# Nanobody variants against a DUF6455 protein

The target is a DUF6455 domain-containing protein from Rhodobacterales.

Target sequence: MSDRETLRRHAGLVDKMATTLGVDLQEVAIEGSLRFDEISDAVLRCAECPNPGHCEAFLARYPAASKAPEYCRNTELLSRLIP

Starting nanobody: QVQLVETGGGLVQPGGSLRLSCTASGFTISDYDLRWVRQAPGKGLEWLSGIVALLDIKTYADSVKGRFTISRDNAKNTLYLQMNSLQPDDTAVYFCAAMRLVLAGPGRFTPSPPYWGQGTQVTVSS

Predicted complex (target, then binder):
């Protein structure tokens, strides 16, 4: 998997995890609750995740959830954004 | 050869509108984080708006939120900034910039140095 494919995979996981937790990343970014650099940092943290396969399976199984899996490197950011 | 070229600047009266364009050559903007910044006379750079490429998420500085709209047309390899309700404080040279994440080590990524355009002057004056 190329470096760009890896980044796209993890950007998709960040977005889908947020959606599953009830967070629209575009909406919170427009509102000012999520800054440009925080979005890039979230993708970087997700790219270092040791469990992308489990994350994908989790997101495929659960269209909604109250919290991210414990291994998720973005739990702190996402909990701040959950309504 | 990599290049970003801004166009669309000019003189406009207060309350007016302008649309800036930033056309890339030598690379495809769809993979790049894109941003608009400006520099008013005698001031430092002020970040205005950006698109996070991998997520297609648009962000805005509080000073321009609601007045400026960032967009892109990947087929034309062009970034846009629609600027409405312009005021004299918006007078500046406006720059576009492009940056992407690059591999820095095993599973680790870091921002590349950005590409910059030459800037386009926007002057808001009665």
């Amino acid at each position: 998997m190329s470096d760009r494919e890896t980044l796209r995979r993890h950007a998709g996981l960040v977005d889908k995890m947020a959606t599953t937790l009830g967070v629209d990343l575009q909406e919170v970014a427009i509102e000012g609750s999520l800054r440009f650099d925080e979005i890039s940092d979230a993708v970087l943290r997700c790219a270092e995740c040791p469990n992308p396969g489990h994350c994908e399976a989790f997101l495929a199984r659960y269209p909604a959830a109250s919290k991210a899996p414990e291994y998720c490197r973005n739990t702190e950011l996402l909990s701040r954004l959950i309504p | 050869q990599v290049q970003l070229v801004e166009t669309g600047g000019g003189l406009v009266q207060p309350g007016g509108s302008l649309r800036l364009s930033c056309t890339a050559s030598g690379f495809t903007i769809s993979d790049y984080d894109l941003r608009w910044v400006r520099q008013a006379p005698g001031k430092g750079l002020e970040w205005l708006s950006g698109i996070v490429a991998l997520l297609d998420i648009k962000t805005y500085a509080d000073s321009v939120k609601g007045r400026f709209t960032i967009s892109r047309d990947n087929a034309k390899n062009t970034l846009y900034l629609q600027m409405n309700s312009l005021q004299p404080d918006d007078t500046a040279v406006y720059f576009c910039a492009a940056m992407r994440l690059v591999l820095a080590g095993p599973g680790r990524f870091t921002p590349s140095p950005p590409y910059w355009g030459q800037g386009t002057q926007v002057t808001v004056s009665s």

The site is mostly helical. The target's N-terminal stretch presents Leu7 and Ala11 among charged residues, including Arg4 and Arg8. Leu25, Gln26 and Ile30 form another patch, and the stretch from Phe36 to Glu48 mixes hydrophobic and acidic side chains.

Every structure and outcome here is computed, and none comes from a measurement. Numbering is sequential along each chain and follows no antibody scheme. Each step modifies the best design so far and is compared with it.

## CDR2 and the target's arginines

Step 1 is Asp56→Asn in CDR2, where the aspartate only grazes target Gln26. The variant ranks higher and is carried forward. Asn56 is just as peripheral, but elsewhere binder Asp33 gains a hydrogen bond to target Ser40. Removing a negative charge may suit this acid-rich target, though the local contacts do not explain the gain.

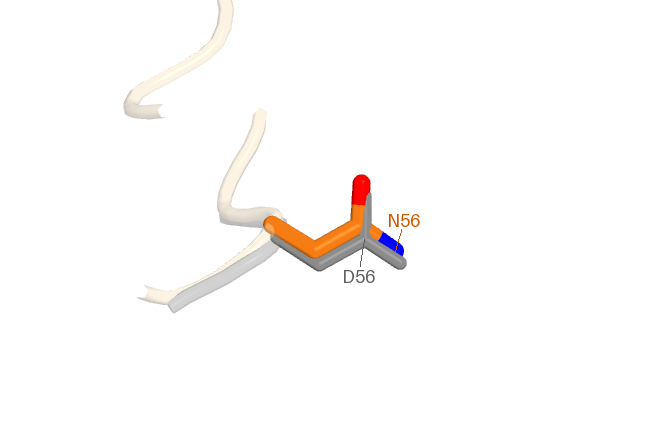
Asp56→Asn, with the old side chain gray and the new one orange; target residues, blue in close-ups, are too distant to appear here. Each close-up shows one of several predicted models, with close polar atoms joined by dashes; the text counts only contacts that most of the models share.

Step 2 pairs Val52→Leu in CDR2 with Arg100→Glu in CDR3. The valine rests against target Phe36 and Ile39, while the arginine lies near the like charge of target Arg4. Computed binding goes down sharply, and both are dropped. Leu52 keeps the same partners, and Glu100 hardly reaches Arg4, forming no salt bridge. Crowding by leucine is plausible, but the two effects cannot be separated.

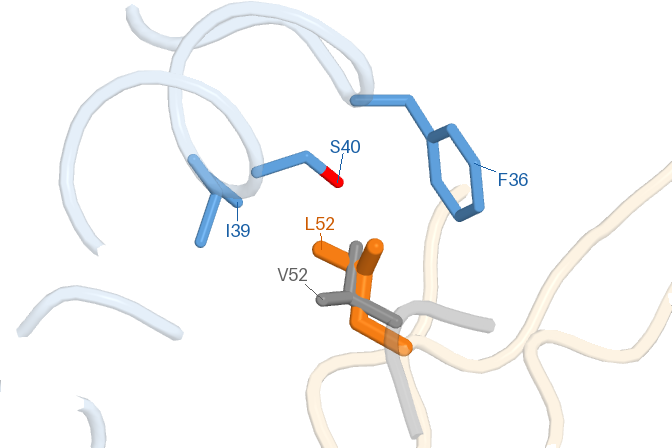
Val52→Leu with target Phe36, Ile39 and Ser40.

Step 3 makes Asp31→Glu in CDR1. In the best design so far, this aspartate has only marginal contact with target Arg4. The ranking is about the same, so Asp31 stays. The longer glutamate lies against Arg4 and forms salt bridges with it and target Arg8. The cost of desolvating and ordering these flexible side chains may cancel their attraction.

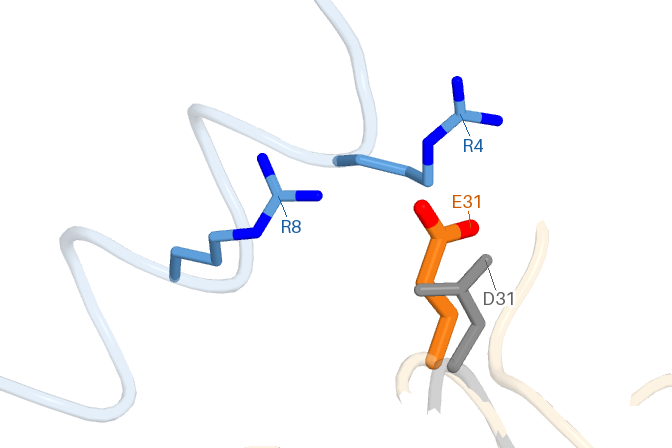
Asp31→Glu with target Arg4 and Arg8.

## Around target Phe36 and Gln26

Step 4 combines Gly50→Val in CDR2 with Phe109→Arg in CDR3. The glycine scarcely meets target Phe36, whereas the phenylalanine covers target Asp3, Thr6, Leu7 and Ala47. Computed binding holds roughly level, and neither is kept. Val50 now presses on Phe36, while Arg109 finds no stable partner. Binder Arg100 and Leu103 add contacts with the target's N-terminal helix, and binder Asp33 loses target Phe36 and Ser40. Gains and losses may offset each other.

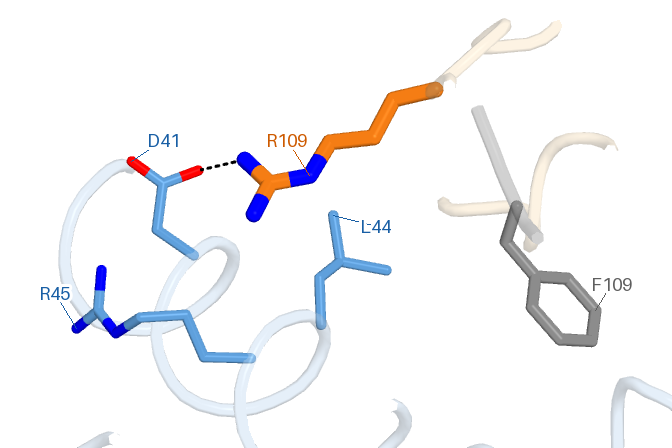
Phe109→Arg with target Asp41, Leu44 and Arg45, the old binder superposed on the new pose.

Step 5 tries Asp33→Tyr in CDR1 and Thr59→Leu in CDR2. Both original residues touch target Phe36, and Asp33 also hydrogen-bonds to target Ser40. The pair ranks far lower and is set aside. The nanobody can no longer be placed reliably, so its new contacts are unknown. Two larger side chains may overfill the space around Phe36.

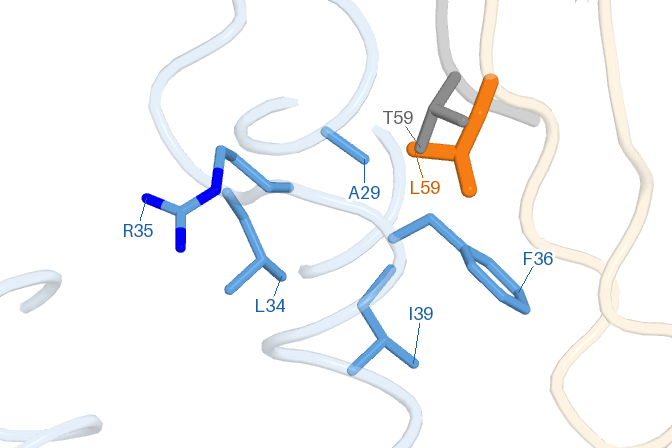
Thr59→Leu with target Ala29, Leu34, Arg35, Phe36 and Ile39.

Step 6 joins Lys58→Val in CDR2 to Leu103→Ala in CDR3. The lysine's backbone hydrogen-bonds to target Gln26, and the leucine leans on target Asp3. Computed binding goes up, and both replacements are kept. Val58 preserves the backbone bond, Ala103 largely withdraws from Asp3, and binder Asp33 comes off target Phe36. Valine may steady an extended backbone, or alanine may spare an acid a greasy neighbor, but neither can be credited alone.

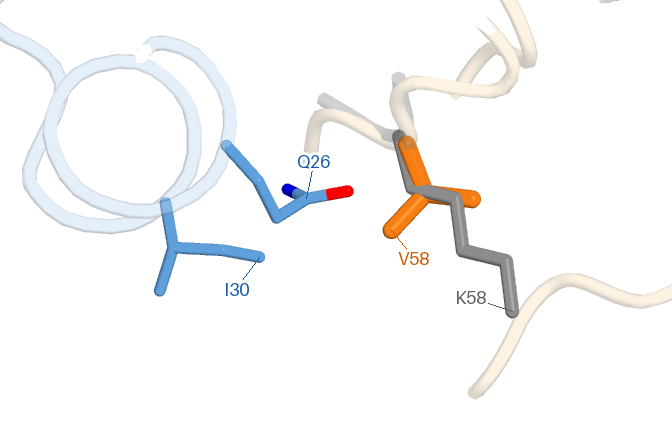
Lys58→Val with target Gln26 and Ile30.

Step 7 makes Arg35→Ile in CDR1 and Ile57→Asn in CDR2. Binder Arg35 lies against target Phe36, and Ile57 sits among target Leu25, Gln26 and Ile39. The result ranks far lower and is discarded. No trustworthy model of the complex emerges. A polar amide probably suits the largely hydrophobic surroundings of position 57 poorly, although losing the arginine could also matter.

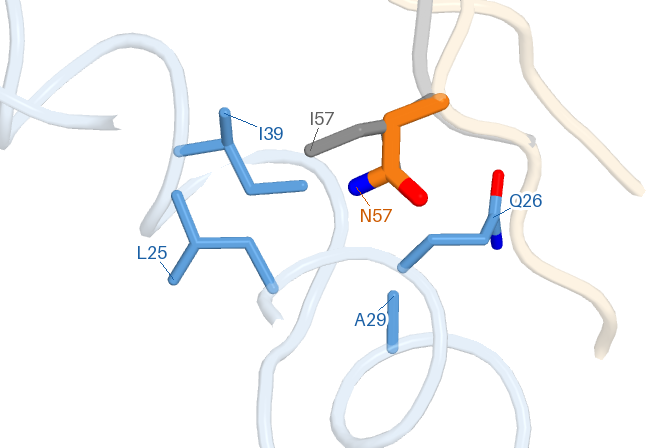
Ile57→Asn, superposed on the earlier design's pose, with target Leu25, Gln26, Ala29 and Ile39.

## Charged patches on the target helices

Step 8 is Leu54→Asp in CDR2, where the leucine lies along target Leu7 and Arg8. Computed binding goes down, so leucine remains. Asp54 forms salt bridges with target Arg4 and Arg8 but gives up Leu7, and binder Asp31 loses its backbone hydrogen bond to Arg4. The new charge pairs apparently do not repay the lost hydrophobic burial.

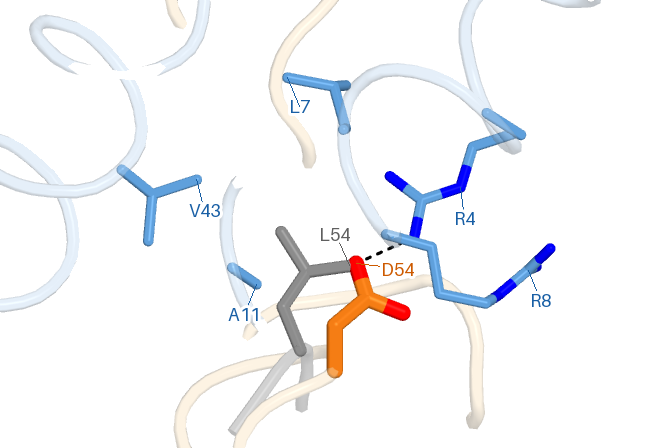
Leu54→Asp with target Arg4, Leu7, Arg8, Ala11 and Val43.

Step 9 makes Pro111→Arg in CDR3, replacing a ring that rests on target Leu44. This ranks higher and becomes the best design so far. Arg111 forms a salt bridge with target Asp41 and a hydrogen bond to the backbone of target Asp37, although binder Asp31 loses its backbone bond to target Arg4. Arginine likely fits because it brings both positive charge and hydrogen-bond donors within reach of this acidic patch.

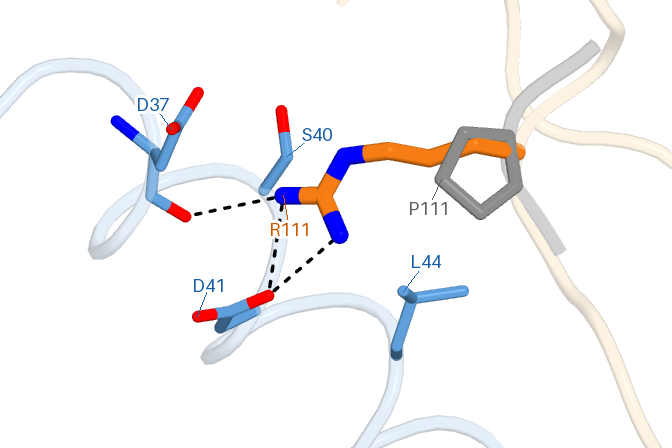
Pro111→Arg with target Asp37, Ser40, Asp41 and Leu44.

Step 10 tests Ala103→His, at a position just brushing target Asp3. The ranking hardly moves, and alanine is retained. His103 lies against Asp3 and hydrogen-bonds to it. Binder Arg108 gains contact with target Glu48, while binder Leu54 loses target Ala11. Since leucine's contact was also dispensable, touching Asp3 from here seems to be worth little.

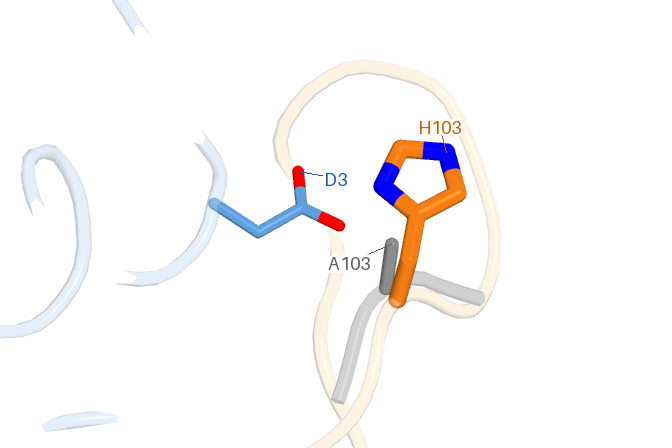
Ala103→His with target Asp3.

## Along the helix bearing target Ile39 and Ser40

Step 11 is Val52→Tyr, replacing the valine against target Phe36 and Ile39. It ranks lower and is not kept. Tyr52 retains Ile39 and reaches target Ser40 and Val43 but leaves Phe36, while binder Arg35 gains a salt bridge with target Asp37. Together with the earlier leucine variant, this suggests that the space suits a compact side chain.

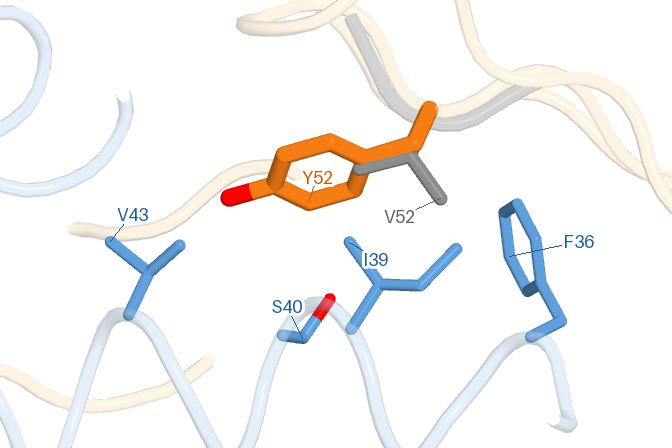
Val52→Tyr with target Phe36, Ile39, Ser40 and Val43.

Step 12 couples Asp33→His with Gly107→Ile in CDR3. The aspartate hydrogen-bonds to target Ser40, and the glycine skims target Ala47 and Glu48. Computed binding is essentially unchanged, and neither is adopted. His33 keeps the Ser40 bond and settles against that serine and target Phe36, while Ile107 stays peripheral. Other contacts shift in both directions. Position 33 can apparently accept a ring, at least one that preserves the hydrogen bond.

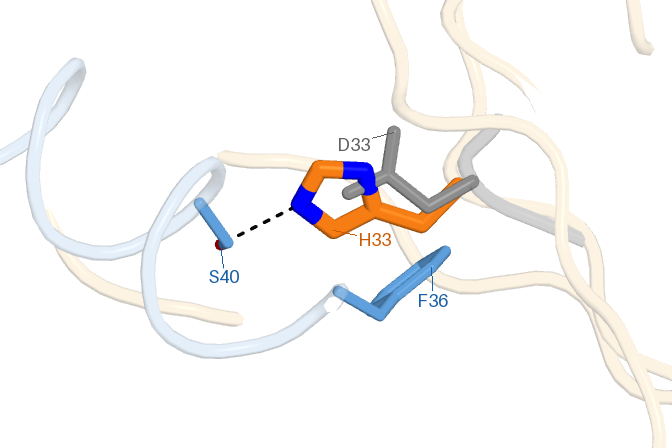
Asp33→His with target Phe36 and Ser40.

Step 13 makes Thr110→Ser in CDR3, at the fringe of target Leu44. The two designs rank about equally, and threonine stays. Serine is similarly remote, so the missing methyl group probably contributes little.

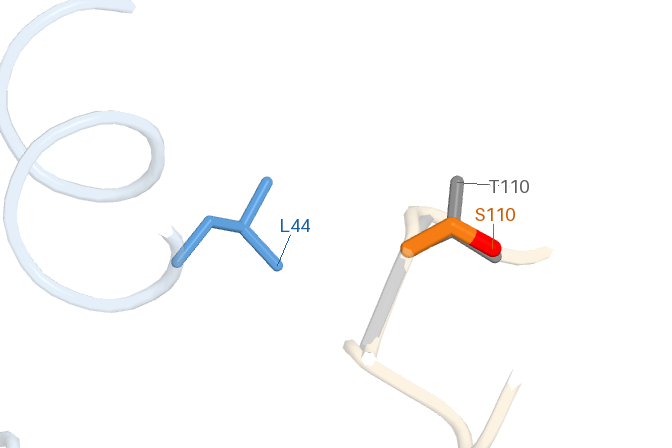
Thr110→Ser with target Leu44.

Step 14 tries Ile51→Leu in CDR2, where contact with target Phe36 is faint. There is no clear change in rank, and isoleucine is retained. Leu51 engages Phe36 no more closely, and binder Thr59 loses contact with target Ala29. Swapping isomers seems tolerable at a position so little involved.

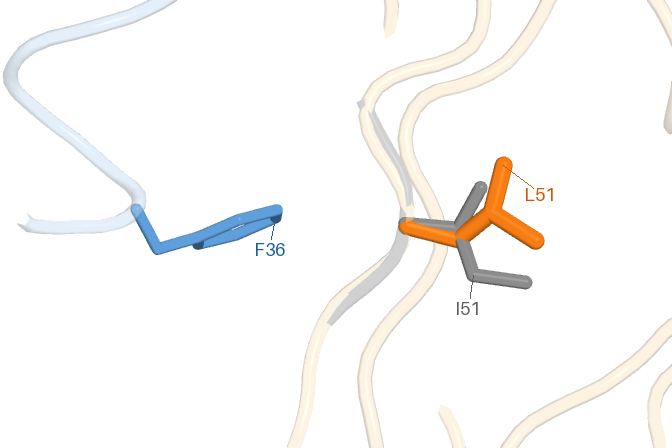
Ile51→Leu with target Phe36.

Step 15 is Arg111→Leu, replacing the side chain that bonds to target Asp41 and the Asp37 backbone. Computed binding goes down, and arginine stays. Leu111 makes no lasting target contact, and binder Leu54 loses target Ala11. With both proline and leucine ranking below arginine, polar interactions are the likely source of this position's value.

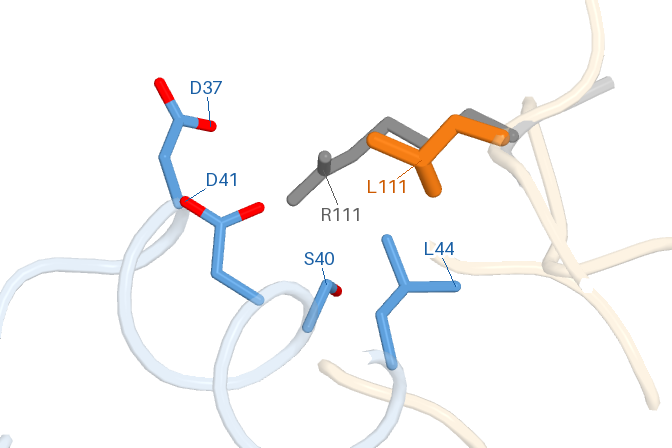
Arg111→Leu with target Asp37, Ser40, Asp41 and Leu44.

## CDR2 between target Leu25 and Phe36

Step 16 makes Thr59→Ile, where the threonine touches target Ala29 and Phe36. The variant ranks lower and is dropped. Ile59 keeps both partners and adds target Ile39, but binder Asp33 loses its bond to target Ser40 and binder Tyr60 leaves target Ile30. Extra bulk may displace neighboring contacts, which would also fit the earlier pair containing Leu59.

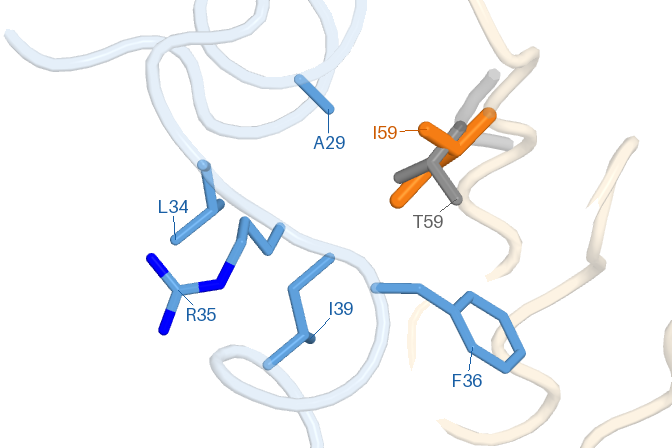
Thr59→Ile with target Ala29, Leu34, Arg35, Phe36 and Ile39.

Step 17 tests Ile57→Phe, at the position contacting target Leu25, Gln26 and Ile39. Computed binding goes down, leaving isoleucine in place. Phe57 holds Leu25 and Gln26 but misses Ile39. Despite some gains elsewhere, binder Asp33, Leu55 and Thr59 lose their respective contacts with target Ser40, Asp15 and Phe36. Alongside the asparagine variant, this suggests that shape matters here as well as hydrophobicity.

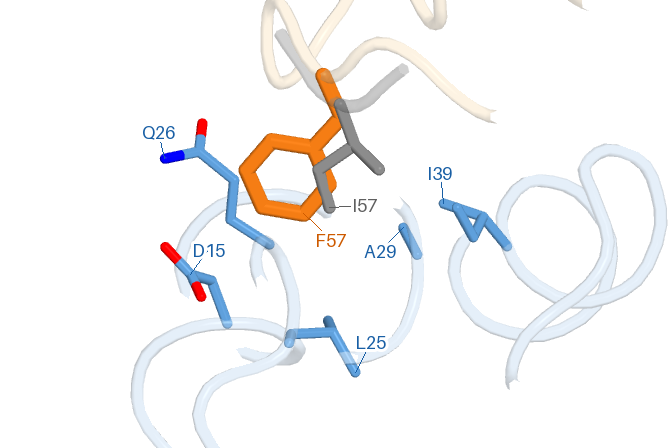
Ile57→Phe with target Asp15, Leu25, Gln26, Ala29 and Ile39.

## The whole interface

The best design overall comes from step 9 and carries Asp56→Asn, Lys58→Val, Leu103→Ala and Pro111→Arg. It ranks far higher than the start, and its interface is predicted with confidence.

Final sequence: QVQLVETGGGLVQPGGSLRLSCTASGFTISDYDLRWVRQAPGKGLEWLSGIVALLNIVTYADSVKGRFTISRDNAKNTLYLQMNSLQPDDTAVYFCAAMRLVAAGPGRFTRSPPYWGQGTQVTVSS

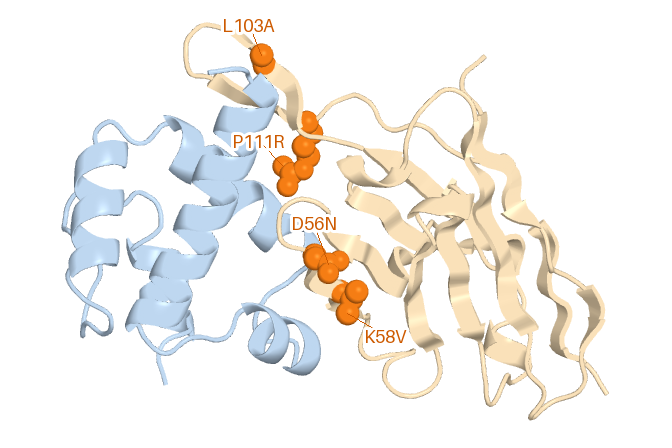
The final complex, with the target pale blue, the binder pale orange and side chains that differ from the start as orange spheres.

The predictions favor a binder with a closely fitted, largely aliphatic CDR2. That means compact Val52 against target Phe36 and Ile39, Leu54 along target Leu7 and Arg8, Ile57 between target Leu25 and Ile39, and small Thr59 beside target Ala29 and Phe36. In CDR3, they favor arginine at position 111, facing target Asp37 and Asp41. At the binder's margins, they prefer neutral Asn56 and the combination of Val58 with Ala103.

The same predictions argue against extra bulk at binder positions 52, 57 and 59, an acid at 54, and a nonpolar residue at 111. Added polar contacts from binder positions 31 and 103 bring no clear computed benefit, so a new bond is best judged together with what it costs the rest of the interface.